# Side-chain swaps in a nanobody against TusC

The target was the archaeal sulfurtransferase complex subunit TusC.

Target sequence: MMDFTERKVLILVSNKPFGKITAAEGWRAAVGMFGMDHESQLLFIGDGVYGLMKDQDIVPIRMFKSTFESFDGIISASKKSLEERNIDASEIFEEVQILEEAEVAKTLIENEVIISF

Starting nanobody, numbered sequentially rather than by an antibody scheme: QVQLVESGGALVQPGGSLRLSCAASGFISSILSMRWYRQAPGKEREWVAGILIEEGATSYEDSVKGRFTISRDDARNTVYLQMNSLKPEDTAVYYCAAFAPPPDDPNIFELYWGQGTQVTVSS

Modelled complex:
Amino acid sequence: MMDFTERKVLILVSNKPFGKITAAEGWRAAVGMFGMDHESQLLFIGDGVYGLMKDQDIVPIRMFKSTFESFDGIISASKKSLEERNIDASEIFEEVQILEEAEVAKTLIENEVIISF
Amino acid sequence: QVQLVESGGALVQPGGSLRLSCAASGFISSILSMRWYRQAPGKEREWVAGILIEEGATSYEDSVKGRFTISRDDARNTVYLQMNSLKPEDTAVYYCAAFAPPPDDPNIFELYWGQGTQVTVSS
């Protein structure tokens, strides 16, 4: 029987953002996990890394991002995914942790729940 | 819908070696990772090691690094945990877990558990 303690939840964003509401869904989910007494972190891989570009700093995303950060939530991105798309670190939100592939694999393996977008 | 069958648990002496196996069957095409956990008496279940099924990348809990090795077969439906230099502190029920979505919700990945296999390291 699984216990009812806090769970480690990874919000995995691998799809390119599409529209304002869709772009905000991963951020909103990440914030929601803290409201459910779960720890959460965000990981952007593949085409999902476009969601970290500064032009995505629109009102719904800004609100959820700010709230997520107030819970000390971790925002990470795949270095390989950024390089494949020629995205420089100066073009993405500040305080995003840029992970090597070994660290990405560790993140994917160590979380108890993944919710993908 | 994933079924997991662990095997290989035994009584071994300190310093010995043991190899655990976990065979996955059923709806296995969506498994992201296979993992080993362990639970010692009176303790919470803890993660031990994991492997990403498609890429083969592995990760280990610090206390087992260099002693335990997780691997997979070529068909990617069986994973192994090779345990070397075993210590009494490794005594636990070892659980295999598959990390996969349920059939009706492909966007949420959760752990599916085997029944466990007992490993006892004792003189």
């Amino acid at each position: 029987m699984m216990d009812f303690t806090e769970r480690k939840v990874l919000i995995l964003v691998s799809n390119k953002p599409f529209g304002k509401i869709t772009a905000a869904e991963g951020w909103r989910a990440a914030v929601g996990m803290f409201g459910m007494d779960h720890e959460s972190q965000l990981l952007f891989i593949g085409d999902g890394v476009y969601g970290l570009m500064k032009d995505q700093d629109i009102v719904p995303i800004r609100m959820f991002k700010s709230t997520f950060e107030s819970f000390d939530g971790i925002i990470s991105a795949s270095k390989k995914s950024l390089e494949e798309r020629n995205i420089d670190a100066s073009e993405i939100f500040e305080e995003v942790q840029i992970l090597e592939e070994a660290e990405v694999a560790k993140t994917l393996i160590e979380n108890e729940v993944i919710i993908s977008f | 819908q994933v079924q997991l069958v662990e095997s290989g648990g035994a009584l071994v002496q300190p310093g010995g070696s043991l190899r655990l196996s976990c065979a996955a069957s059923g709806f296995i095409s969506s498994i992201l990772s296979m993992r080993w956990y362990r639970q010692a008496p009176g303790k919470e279940r803890e993660w031990v090691a994991g492997i990403l099924i498609e890429e083969g990348a592995t990760s280990y809990e610090d206390s087992v690094k260099g002693r335990f090795t997780i691997s997979r077969d070529d068909a990617r439906n069986t994973v192994y945990l090779q345990m070397n230099s075993l210590k009494p502190e490794d005594t636990a029920v070892y659980y295999c877990a598959a990390f996969a979505p349920p059939p009706d919700d492909p966007n949420i990945f959760e752990l599916y558990w085997g029944q466990g296999t007992q490993v006892t390291v004792s003189s």

All structures and effects came from comparing computed predictions, and none was measured.

## Round 1: F99N

In the binder's CDR3, F99 rested against target E112, V113 and I114, where a loop entered a strand. Relative to the starting sequence, F99N was predicted to benefit binding. The smaller asparagine only grazed target E112 and I114, so new contacts did not explain the gain; perhaps the ring had fitted awkwardly. This variant became the parent sequence.

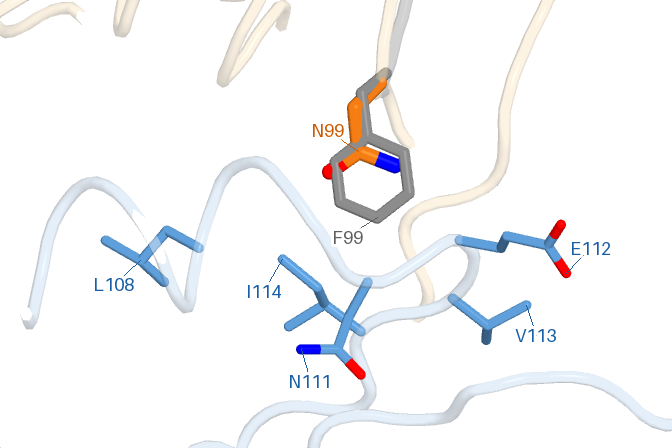
F99N, with the old side chain gray, the new one orange, and target L108 and N111 to I114 blue. Each close-up shows one of several predicted models, with close polar atoms joined by dashes; the text counts only contacts that most of the models share.

## Round 2: E110R

Binder E110, in CDR3, made only glancing contact with target E112. The predicted effect of E110R on binding pointed neither up nor down. Arginine brushed target M1 and E112 without forming a salt bridge, which may explain why reversing the charge mattered so little. The parent sequence was kept.

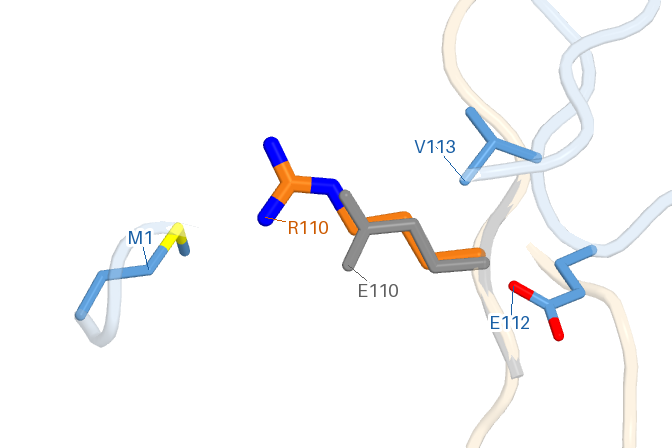
E110R beside target M1, E112 and V113.

## Round 3: E55Q+N99L+F109Y+E110A

E55 in the binder's CDR2 lay near the like charge of target E101. In CDR3, N99 grazed target E112 and I114, E110 grazed target E112, and F109 lay against target I114, their backbones hydrogen-bonded. With these swaps in the binder, predicted affinity held, and the parent sequence stayed.

Q55 had no stable contact, L99 settled against target I114, and Y109 and A110 preserved the earlier contacts. Removing a possible repulsion and adding hydrophobic contact brought no net gain, although opposing effects could have cancelled.

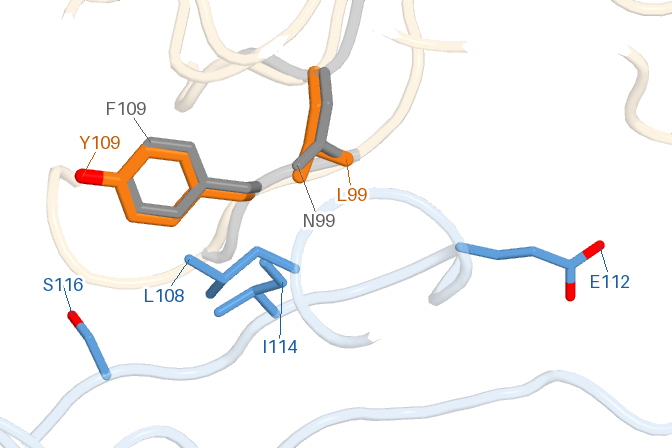
F109Y and N99L with target L108, E112, I114 and S116.

## Round 4: G50Y+L52Y+I108L+E110D

The binder's CDR2 faced a target helix, with G50 skimming its I109 and L52 nestled against its A105, L108 and I109. In CDR3, I108 rested on target I115, and E110 brushed target E112. Per the model, the combination probably lowered affinity sharply, and it was discarded.

The binder could no longer be placed reliably. Tyrosines may have crowded the helix, but no swap could be blamed individually.

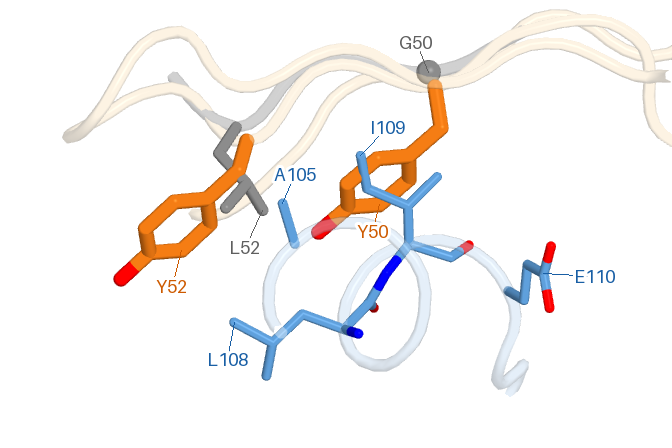
L52Y and G50Y laid onto the parent's pose, near target A105, L108, I109 and E110.

## Round 5: G50M

Binder G50, with no side chain, lay just within reach of target I109. The modelled affinity conferred by G50M trailed that of the parent sequence by a wide margin.

Methionine reached target A105 and L108, and the binder shifted, bringing its L32 against target L12 and its F109 against target S116. However, binder R35 lost its hydrogen bonds to the backbone of target I109 and N111, and framework residue W47 lost its packing with target E110. Glycine, which was retained, probably allowed a close approach to the helix that the new contacts could not replace.

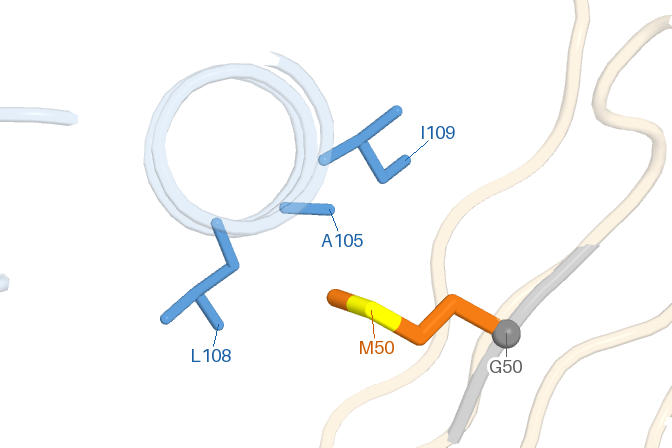
G50M near target A105, L108 and I109, with the old binder laid onto the new pose.

## Round 6: L111K

L111, late in the binder's CDR3, leaned on target loop residue E112. Relative to the parent sequence, L111K was predicted to be strongly detrimental, and leucine stayed. No dependable binding arrangement emerged. Lysine might have seemed a natural partner for glutamate, but its charge may have been poorly accommodated here; the contacts left the cause open.

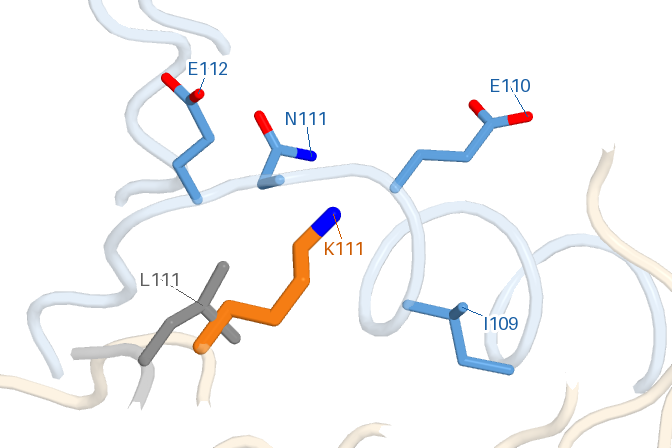
L111K beside target I109, E110, N111 and E112.

## Round 7: I108S

Binder I108 made hydrophobic contact with I115 on the target strand. For I108S, the direction of predicted binding was steeply downward. The variant's position on the target became uncertain. Small, polar serine probably could not replace the branched hydrocarbon that helped seat CDR3 on the strand, and the swap was dropped.

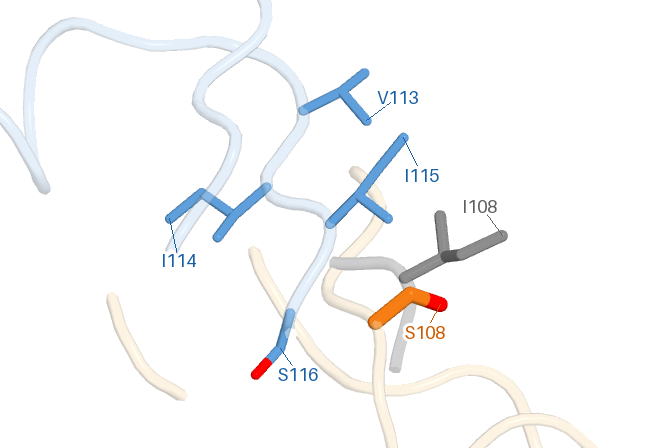
I108S with target V113, I114, I115 and S116.

## Round 8: S33L

S33, in the binder's CDR1, lightly touched target I109. When leucine was put in its place, predicted affinity fell substantially.

L33 merely brushed target L108, I109 and I114. Nearby, binder R35 traded its packing on target I109 for target E112, while binder S59 lost its packing on target K106 and binder N107 lost a hydrogen bond to target S116. The added bulk apparently disturbed the interface without making firm contacts of its own. Serine was kept.

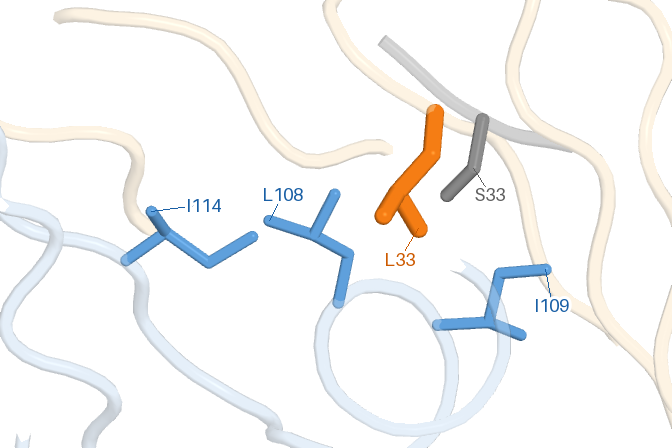
S33L near target L108, I109 and I114.

## Round 9: L32G+E54A+N99L+P102L

L32 in the binder's CDR1 grazed target I114, and binder N99 grazed target E112 and I114. Neither E54 in CDR2 nor P102 in CDR3 had a lasting target contact. Per the model, these swaps probably boosted affinity, and all entered the parent sequence.

L99 packed against target I114, a sensible hydrophobic pairing, while G32, A54 and L102 made no stable contact. Yet N99L had also appeared in the neutral third round, so it could not be credited alone. The other swaps may have helped through loop shape or charge.

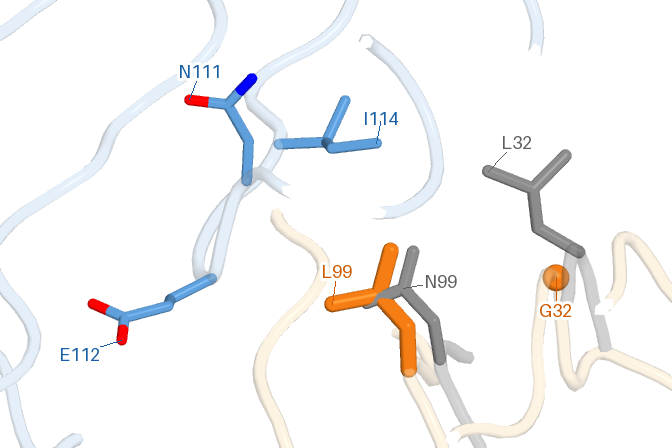
N99L and L32G with target N111, E112 and I114.

## Round 10: I28T

I28, in the binder's CDR1, had no consistent contact with the target. The computed affinity conferred by I28T roughly equalled that of the parent sequence, which was retained. Threonine likewise found no partner, suggesting that polarity mattered little this far from the interface.

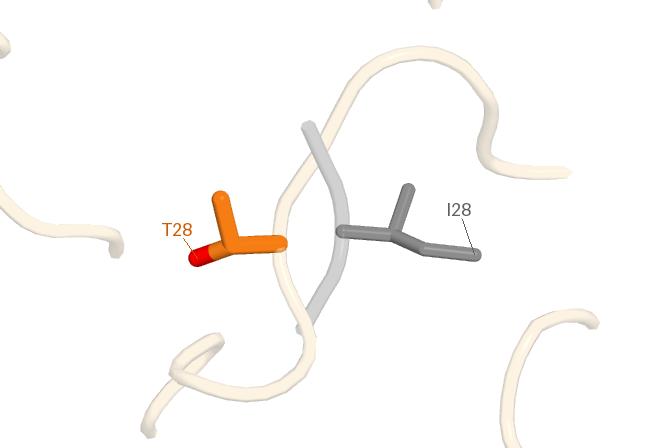
I28T, with no target residue close enough to draw.

## Round 11: A57W+L102Y+N107L+F109R

A57 in the binder's CDR2 skimmed target A105 and I109, while binder L102 had no stable partner. Binder N107 was hydrogen-bonded to target S116, and binder F109 met target I114 through packing and backbone pairing. Relative to the parent sequence, the set was predicted to be detrimental and was not adopted.

W57 spread over target E101, A102 and A105, and Y102 remained free. L107 kept its backbone pairing with target S116 but exchanged its other hydrogen bonding for packing. R109 kept its hold on target I114 and hydrogen-bonded to target S116, and binder E110 gained a salt bridge to target R7. The polar contacts lost at binder position 107 may have outweighed these additions, though no variant isolated that swap.

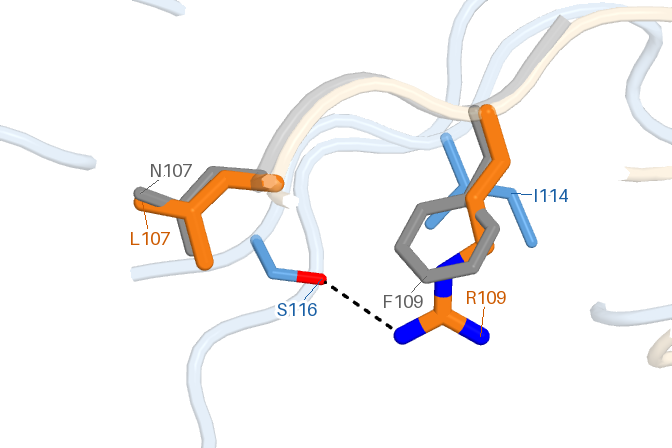
F109R and N107L beside target I114 and S116.

## Round 12: E110R

In the current parent sequence, binder E110 rested against target V113. Predicted binding showed no clear movement with E110R, and glutamate stayed. Arginine gave up that packing and only grazed target E112. Together with round 2, this suggested that the position contributed little with either charge.

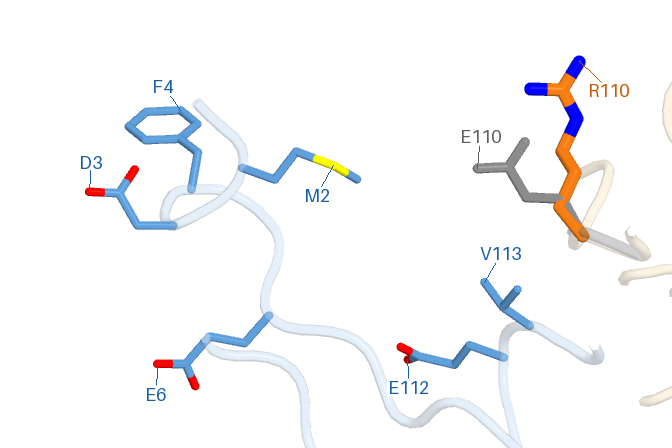
E110R near target residues including F4, E6, E112 and V113.

## Round 13: F109W

Binder F109 lay against target I114 and shared a backbone hydrogen bond with it. When tryptophan was introduced, modelled affinity held, so the parent sequence stood. W109 preserved both interactions. The backbone bond did not require a particular ring, and the larger one apparently found no further useful surface.

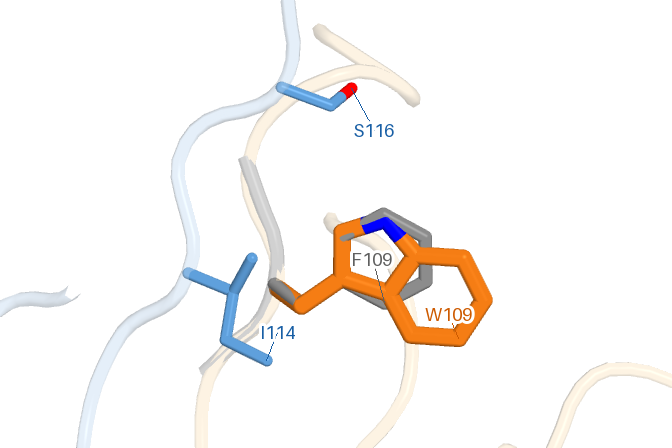
F109W beside target I114 and S116.

## Round 14: R35Y+G50I+T58V+E110R

R35 in the binder's CDR1 hydrogen-bonded to the backbone of target L108, I109 and N111 and lay against target I109. G50 and T58 in CDR2 brushed that same isoleucine, and binder E110 rested on target V113. Per the model, the combination probably reduced affinity greatly, and it was set aside.

No trustworthy pose remained. E110R had been neutral alone, so suspicion fell on the other swaps. Tyrosine probably could not reproduce arginine's bonding at the helix end, and isoleucine may have crowded binder position 50 as methionine appeared to.

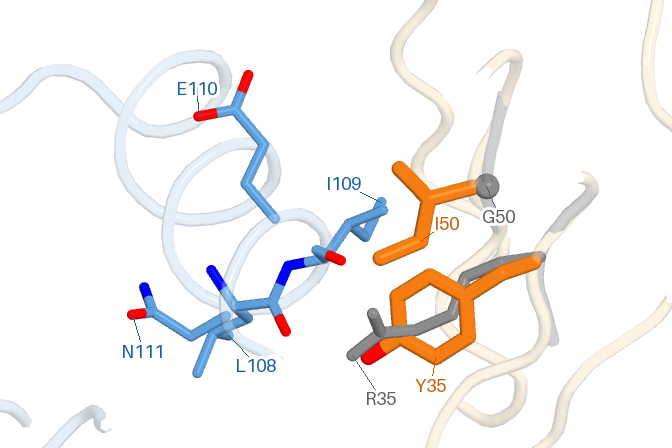
R35Y and G50I laid onto the parent's pose, near target L108, I109, E110 and N111.

## Round 15: P101F+L102D+N107A+E110Y

Within the binder's CDR3, P101 and L102 lacked stable target contacts, N107 hydrogen-bonded to target S116, and E110 leaned on target V113. The predicted affinity conferred by these swaps lagged far behind that of the parent sequence, which was kept.

The model could not settle on a complex. Losing proline's rigidity or asparagine's polar group might have unsettled the loop, but the effects could not be separated.

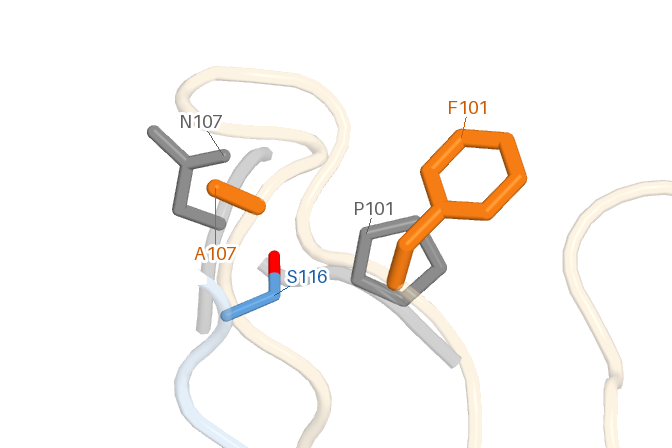
N107A and P101F with target S116.

## Round 16: L111N

Binder L111 still lay against target E112. Relative to the parent sequence, L111N was predicted to be neutral, and it was not carried forward. Asparagine retained only a light touch on that glutamate. Leucine's packing therefore seemed dispensable, and the loss in round 6 more likely reflected lysine's charge or length, although the parent sequences differed.

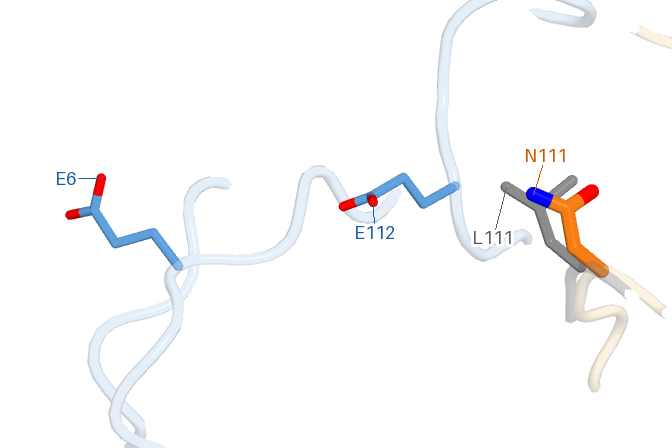
L111N near target E6 and E112.

## Round 17: S59D

S59, in the binder's CDR2, sat against K106 on the target helix. For S59D, the computed direction of binding was essentially flat, and serine stayed. Aspartate kept the contact without forming a salt bridge, while binder E55 came near the like charge of target E101. Simply placing an acid beside a lysine was apparently not enough.

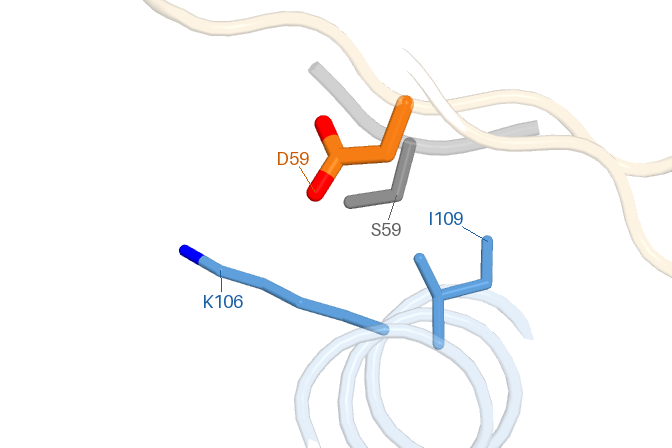
S59D beside target K106 and I109.

## The resulting design: L32G+E54A+F99L+P102L

The best design was the parent sequence established in round 9. It was predicted to bind far better than the starting nanobody, with moderate confidence in its modelled interface.

Final sequence: QVQLVESGGALVQPGGSLRLSCAASGFISSIGSMRWYRQAPGKEREWVAGILIAEGATSYEDSVKGRFTISRDDARNTVYLQMNSLKPEDTAVYYCAALAPLPDDPNIFELYWGQGTQVTVSS

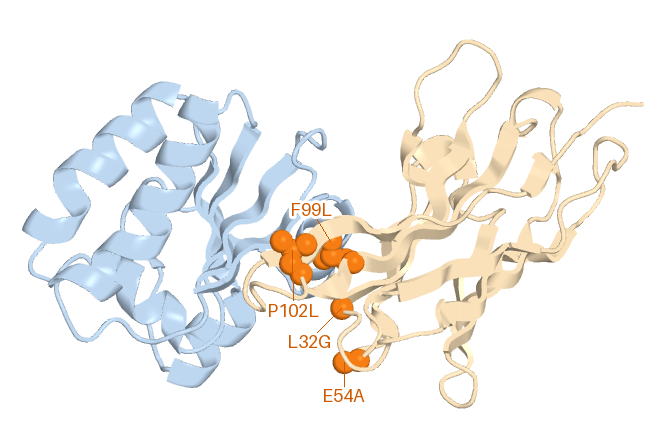
The final complex, with the target pale blue, the binder pale orange and side chains that differ from the start as orange spheres.

## What the predictions favored

The predictions favored a binder that gripped both the target's helix and the following strand. At the helix, binder R35 donated hydrogen bonds to the backbone, while binder W47 and L52 supplied hydrophobic surface around target I109. Small residues were preferred at binder positions 33 and 50, probably to preserve this fit.

Along the strand, binder N107 and F109 paired with the backbone of target S116 and I114, and hydrophobic binder I108 covered target I115. Binder position 109 tolerated other aromatic rings. At binder position 99, asparagine outperformed phenylalanine, and the best design carried leucine, whose separate contribution was unresolved. Binder positions 28, 59 and 110 accepted the single swaps tried without benefit.

The changes to avoid in the binder, according to the predictions, were bulk at 33 or 50, serine at 108 and lysine at 111. Replacing binder R35, L52 or N107 also looked risky, although that evidence came only from combined swaps.